# Recognition of a DUF6508 protein by a helical minibinder

A phenylalanine on a helix of the target, a DUF6508 domain-containing protein from Stenotrophomonas, was met by three helices of a 76-residue minibinder at once.

Target sequence: MTLEPHLTREQLDCFIEYATSVLRSREAGQDVSPALEEFLAAVYAKGFVVPYDWISAYALHARDLEDAALLQSMDLDAFRRAAITHLRMDRFSEGHLKHLLQTGYFAAMAERARQLRTTLRGTP

Starting binder: SKEEREKLVQKIVKLMEEAEEPEEEIEEMRKILRKLFRKHGKELLDEIKTSVKKAKEDKKLLKLVLEVVKFIHRRS

Computed backbone of the complex, before any changes:
């Protein structure tokens, strides 16, 4: 079942842009906290995060949700659900996104978002 | 509010009692929920309420949801 309202190109572009900025800060050896704060603020403000029972999702699928290989099989809605789950977890669990950066899962999310973006109508 | 928080705590306790969880586990969860609701207020309360509502008739899901609550607590 697809989350409503449906994810827009602009929301996905926002995710990709700000996630890329976080990854560039990490690559440059910088403290990622300012870039992560900007990423969170931007994706929330753009409406990427919608109501979703992410606690049950984490309860049922915790191992899969941190398995970067499984991102490759996620369609756009599955990707959004996984991303919301991690964004909400970080809200209540200090350092969650930093952990995903360290494991490489955050980078994999950004890459999957780019792949999915190429499938959307109206590409530049 | 404190009343809304305690209502949800008691609901979860009742579900754990119906699932025949040990008294020690129930008391631990009561303390955890109170601490988390004090720290995160209505924002987290509403999220847990939603998942518990889905887990009301699914004892396996309830256990897993409560493990997520413990995970949040350990990292808070």
């Amino acid at each position: 079942m697809t989350l409503e309202p449906h994810l827009t190109r602009e929301q996905l572009d926002c995710f990709i842009e700000y996630a890329t900025s976080v990854l560039r800060s990490r690559e440059a050896g910088q403290d990622v906290s300012p870039a992560l704060e900007e990423f969170l603020a931007a994706v929330y403000a753009k409406g990427f995060v919608v109501p979703y029972d992410w606690i049950s999702a984490y309860a049922l699928h915790a191992r899969d949700l941190e398995d970067a290989a499984l991102l490759q099989s996620m369609d756009l809605d599955a990707f959004r659900r996984a991303a919301i789950t991690h964004l909400r977890m970080d809200r209540f669990s200090e350092g969650h996104l930093k952990h995903l950066l360290q494991t490489g899962y955050f980078a994999a999310m950004a890459e999957r978002a780019r792949q999915l973006r190429t499938t959307l109508r109206g590409t530049p | 509010s404190k009343e809304e928080r305690e209502k949800l705590v008691q609901k979860i306790v009742k579900l754990m009692e119906e699932a025949e969880e040990p008294e020690e586990e129930i008391e631990e969860m009561r303390k955890i929920l109170r601490k988390l609701f004090r720290k995160h207020g209505k924002e987290l309360l509403d999220e847990i309420k939603t998942s518990v509502k889905k887990a009301k008739e699914d004892k396996k899901l309830l256990k897993l949801v409560l493990e997520v609550v413990k995970f949040i607590h350990r990292r808070s």

This residue, target F92, touched binder H40 on helix 2, E43 and L44 on helix 3, and I72 on helix 4. Helix 3 also paired with charged target residues, while helix 4 covered a largely nonpolar surface.

All structures and outcomes here were computed, with each verdict drawn from a predicted interface and none from an experiment. Each trial was made on the best design so far and compared with it.

## Trial 1: L44->R + V68->L

Predicted affinity fell sharply with L44->R + V68->L. Binder L44 had rested on target F92, and V68 on target I55, Y58 and A59. The variant could not be placed reliably, so neither replacement could be singled out.

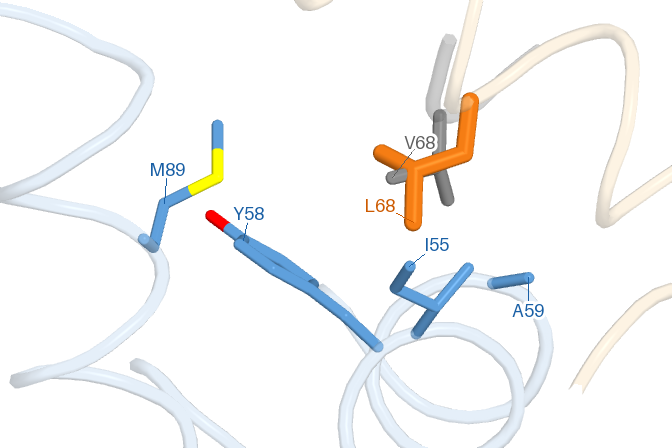
V68->L beside target I55, Y58, A59 and M89, with the old side chain gray, the new one orange and target residues blue. These views use one predicted model apiece and draw its polar contacts as dashes; some don't hold up in repeat predictions, and the text doesn't count them.

## Trial 2: L44->I + I48->K

The calculation strongly disfavored L44->I + I48->K, both on helix 3. The pair altered the side-chain branching beside target F92 and put a charge where I48 had grazed target I55. No dependable complex emerged to show which mattered.

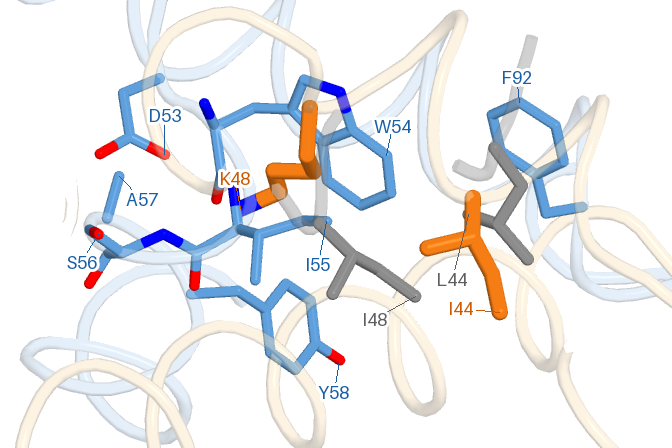
L44->I + I48->K laid onto the earlier design's pose, near target W54, I55 and F92.

## Trial 3: L44->Q

L44->Q was predicted to diminish binding greatly. Glutamine still touched target F92, but binder E43 lost its packing against target R91 and F92, as did E47 against target W54. A polar amide probably supported this cluster less well than leucine.

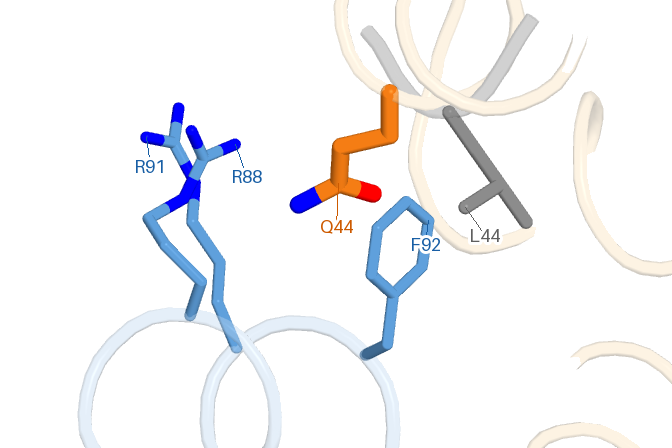
L44->Q with target R88, R91 and F92.

## Trial 4: L64->Y

L64->Y, on helix 4, was expected to reduce affinity. Both side chains lay against target A59, so the contacts left the decline unexplained.

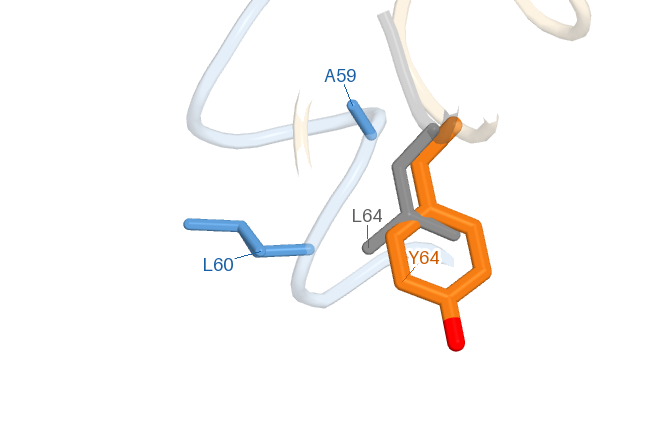
L64->Y beside target A59 and L60.

## Trial 5: E47->L + K54->Q

The helix 3 pair E47->L + K54->Q was predicted to be highly deleterious. Binder E47 had formed a hydrogen bond to target W54 and a salt bridge to target R88; leucine offered only packing, against target W54 and F92. Glutamine gave up the salt bridge from binder K54 to target D53. Either replacement could have been responsible.

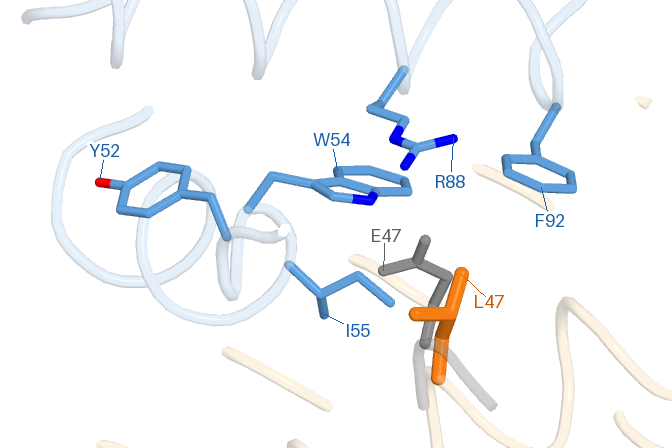
E47->L among target Y52, W54, I55, R88 and F92.

## Trial 6: S51->N

With S51->N, on helix 3, predicted affinity fell steeply. Asparagine kept the contact with target I55 and added hydrogen bonds to target D53 and S56, while binder T50 lost its contact with target D53. The larger side chain may have crowded the spot, and new hydrogen bonds need not repay the cost of shedding water.

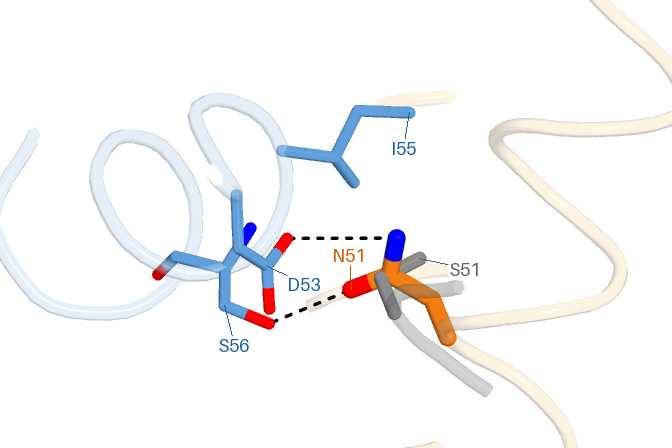
S51->N with target D53, I55 and S56.

## Trial 7: L44->G

L44->G was heavily disfavored by the calculation. Glycine hardly reached target F92, and binder E43 and E47 lost the same packing as in trial 3. This suggested that leucine both covered the ring and helped seat its neighbors. Glycine may also have loosened the helix.

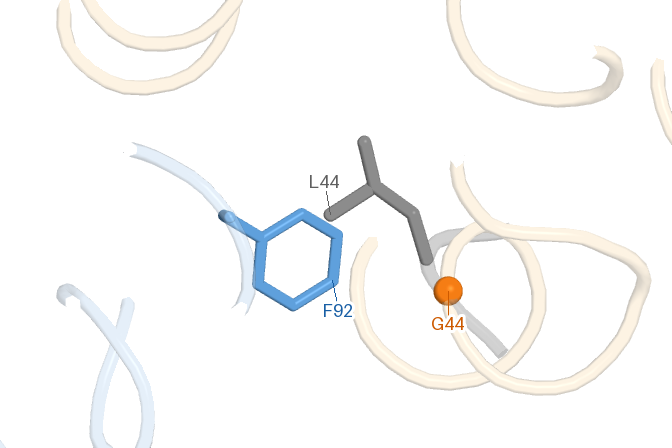
L44->G beside target F92.

## Trial 8: E47->I + S51->A

E47->I + S51->A was expected to reduce affinity severely. Alanine touched target I55 as serine had. Isoleucine lay against target W54 and I55 but lacked glutamate's hydrogen bond and salt bridge, a plausible cause that the paired trial could not isolate.

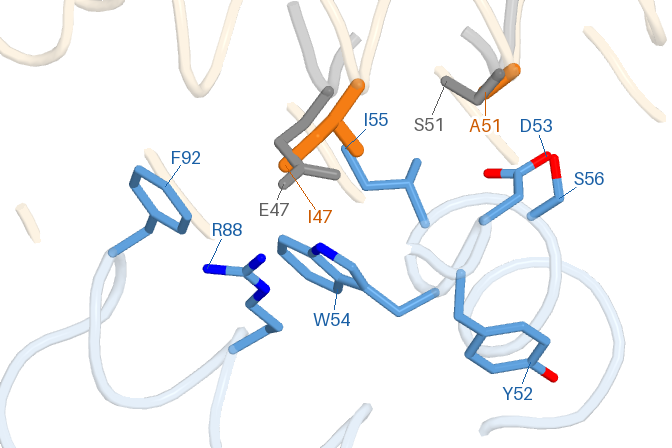
E47->I + S51->A near target W54, I55, R88 and F92.

## Trial 9: E47->R + R75->V

A large fall in predicted affinity followed E47->R + R75->V. The first replacement reversed the charge facing target R88, and the second removed a helix 4 arginine that had hydrogen-bonded to target S93. Repulsion may have contributed, but the modelled complex was too uncertain to tell.

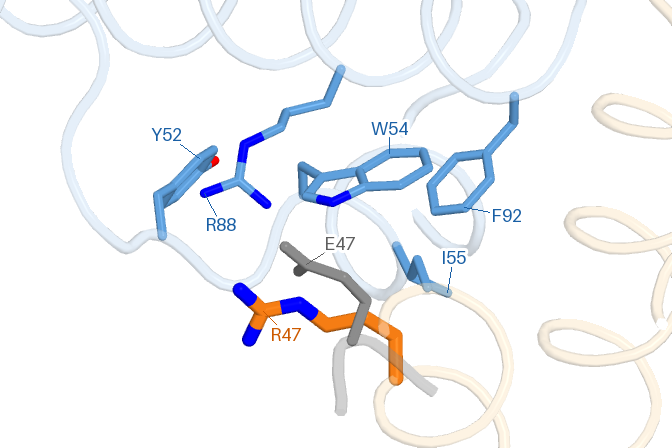
E47->R with target W54, R88 and F92.

## Trial 10: L44->M

L44->M was predicted to be neutral. Methionine preserved the contact with target F92, while binder E47 gained packing against that ring and I72 against target W54. A flexible nonpolar chain could apparently stand in for leucine, but the starting binder remained the best design so far.

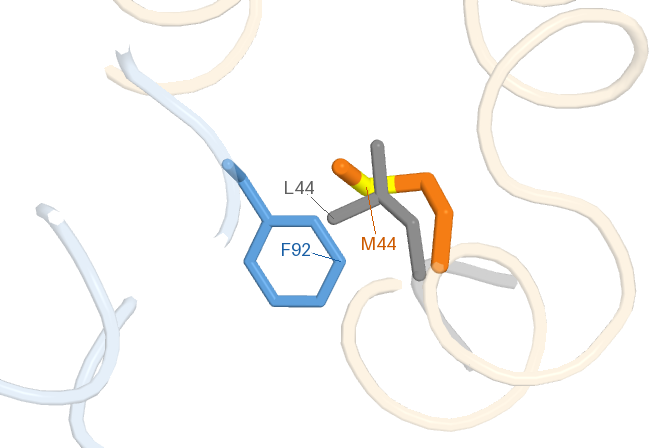
L44->M next to target F92.

## Trial 11: K54->S

Predicted affinity rose with K54->S. The binder gave up its salt bridge to target D53, which serine only brushed, and binder I72 gained contact with target W54. That contact had also appeared in the neutral trial 10, so it hardly explained the rise alone. The salt bridge may have been worth little, as is common when water competes for the charges. K54->S was carried forward.

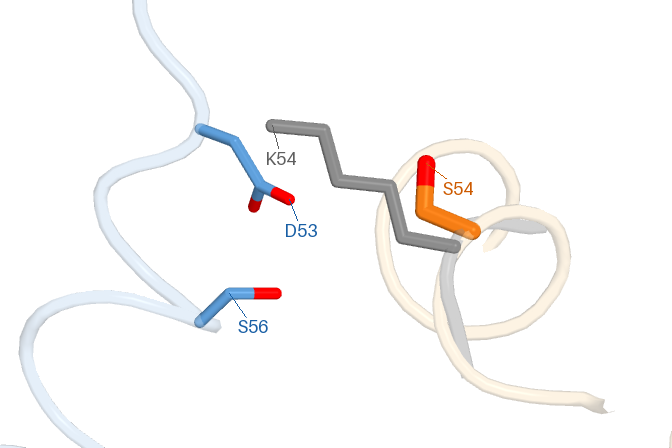
K54->S with target D53 and S56.

## Trial 12: S54->D + V65->A

S54->D + V65->A was predicted to diminish binding drastically. Aspartate brought a like charge to the position near target D53, and alanine shortened a helix 4 side chain that had skimmed target I55, S56 and A59. Without a trustworthy structure, repulsion and lost packing both remained conjectures.

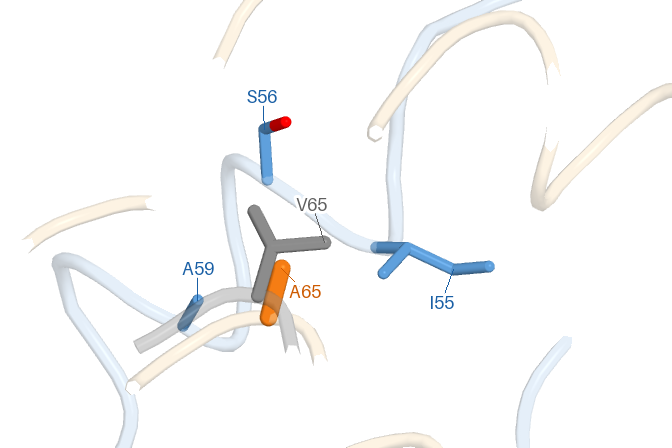
V65->A near target I55, S56 and A59.

## Trial 13: I72->F

The calculation disfavored I72->F. Phenylalanine retained isoleucine's contacts with target W54, M89 and F92 and also reached target S93. The ring may have fitted less comfortably despite touching more of the target.

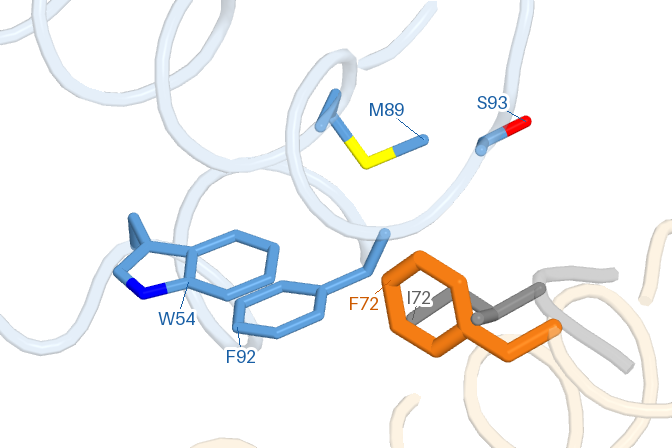
I72->F among target W54, M89, F92 and S93.

## Trial 14: L44->I

On its own, L44->I was predicted to be strongly deleterious. The binder shifted, and position 44 left target F92 without finding a stable partner. Packing of binder E47 against target W54, and of I72 against target M89, also disappeared. Since leucine and isoleucine are isomers, shape was the likely cause: isoleucine branches closer to the backbone.

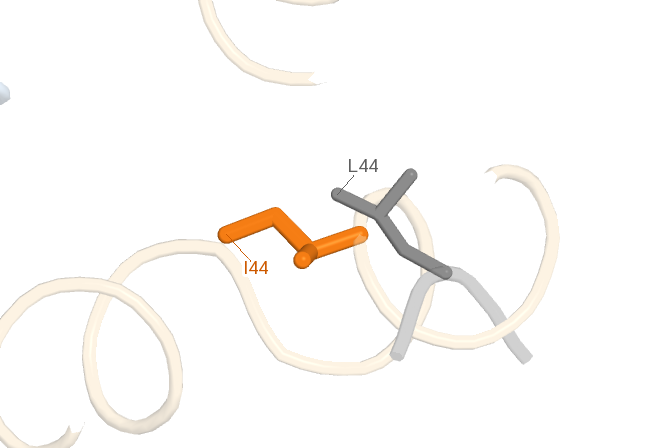
L44->I, with the old binder laid onto the new pose and no target residue near enough to draw.

## Trial 15: E43->I

E43->I was expected to reduce affinity greatly. Isoleucine lay against target R91 and F92 but forfeited glutamate's salt bridges to target R88 and R91, and binder I72 lost contact with target W54. Nonpolar packing seemed a poor substitute for an acid beside two arginines.

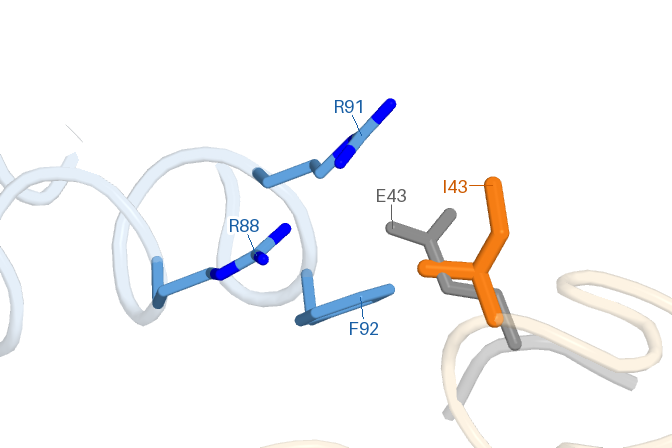
E43->I with target R88, R91 and F92.

## Trial 16: E47->L

Predicted affinity fell sharply with E47->L alone. Leucine could supply neither the hydrogen bond to target W54 nor the salt bridge to target R88, and no reliable binding arrangement was found. This single replacement strengthened the inference that position 47 needed its carboxylate.

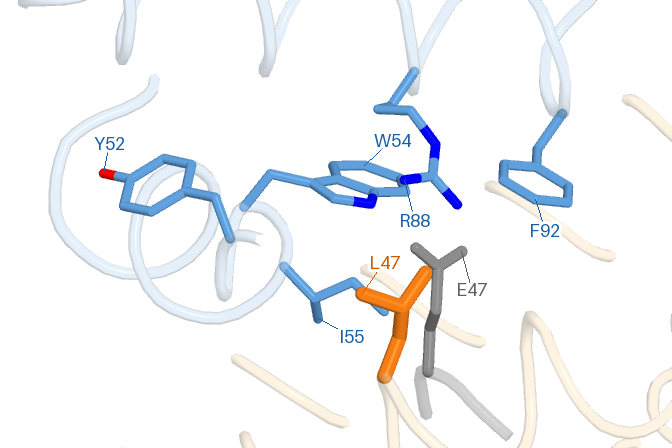
E47->L near target W54, I55, R88 and F92.

## Trial 17: E47->D + L64->K

E47->D + L64->K was predicted to boost binding. Aspartate kept the hydrogen bond and packing with target W54 and the salt bridge to target R88. Lysine touched target A59 as leucine had, and binder E43 gained packing against target R88. The shorter acid may have tightened the charged cluster, or lysine may have suited a partly exposed position; the trial did not separate them. Both were carried forward.

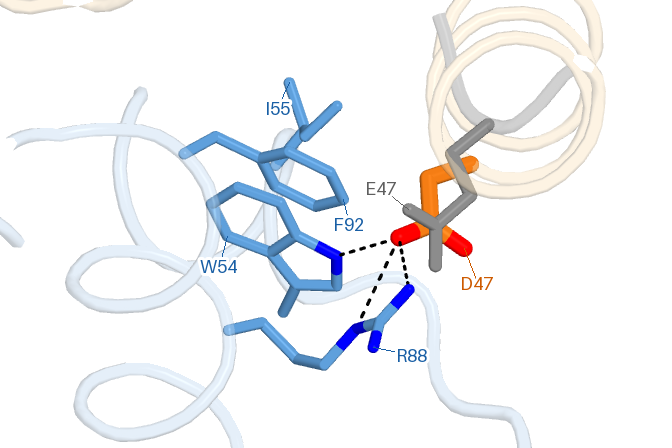
E47->D among target W54, I55, R88 and F92.

## Trial 18: T50->I + S51->A

Predicted affinity was essentially unchanged by T50->I + S51->A. These helix 3 positions still touched target D53 and I55, respectively, suggesting that their hydroxyl groups were dispensable. The pair was not retained.

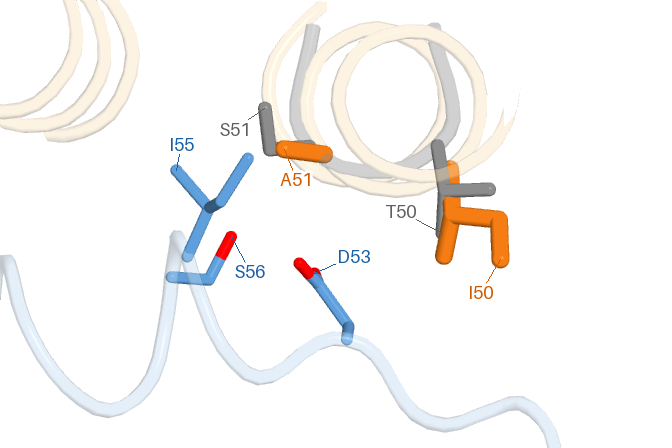
T50->I + S51->A with target D53, I55 and S56.

## Trial 19: E43->D

The calculation neither favored nor disfavored E43->D. Aspartate maintained the salt bridges to target R88 and R91 and added a hydrogen bond to R88 involving the backbone. Charge appeared to matter more than length here, and glutamate stayed.

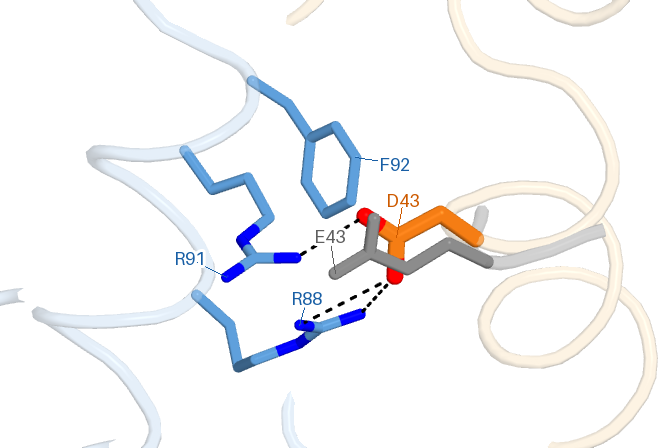
E43->D beside target R88, R91 and F92.

## The resulting design

The best design overall carried K54->S + E47->D + L64->K and had higher predicted affinity than the starting binder.

Final sequence: SKEEREKLVQKIVKLMEEAEEPEEEIEEMRKILRKLFRKHGKELLDDIKTSVKSAKEDKKLLKKVLEVVKFIHRRS

In its confidently modelled interface, binder S54 formed a hydrogen bond to target D53, binder I48 rested on target I55, and the backbones of binder R75 and target E94 were hydrogen-bonded.

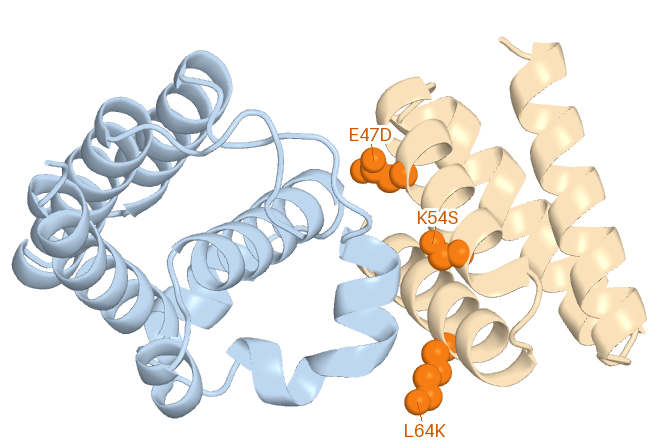
The final complex, with the target pale blue, the binder pale orange and the side chains from E47->D + K54->S + L64->K as orange spheres.

## What this target wants from a binder

The predictions favored two acids flanking a nonpolar residue on binder helix 3. Glutamate or aspartate at position 43 paired with target R88 and R91, and an acid at 47 linked target W54 and R88. Every variant lacking either acid fared far worse. Between them, position 44 needed leucine or methionine against target F92, whereas isoleucine, glutamine and glycine were strongly disfavored.

Farther along that helix, the predictions favored small side chains: serine over asparagine at 51, with alanine tolerated alongside T50->I, and serine over lysine at 54.

On helix 4, binder L61, V68, F71 and I72 covered the largely nonpolar surface of target I55, Y58, A59, L60, M89 and F92, although only I72 among these was varied alone. Lysine at binder position 64 was favored together with aspartate at 47. The predictions argued against tyrosine at 64 or phenylalanine at 72, and more strongly against trading either acid for additional nonpolar contact.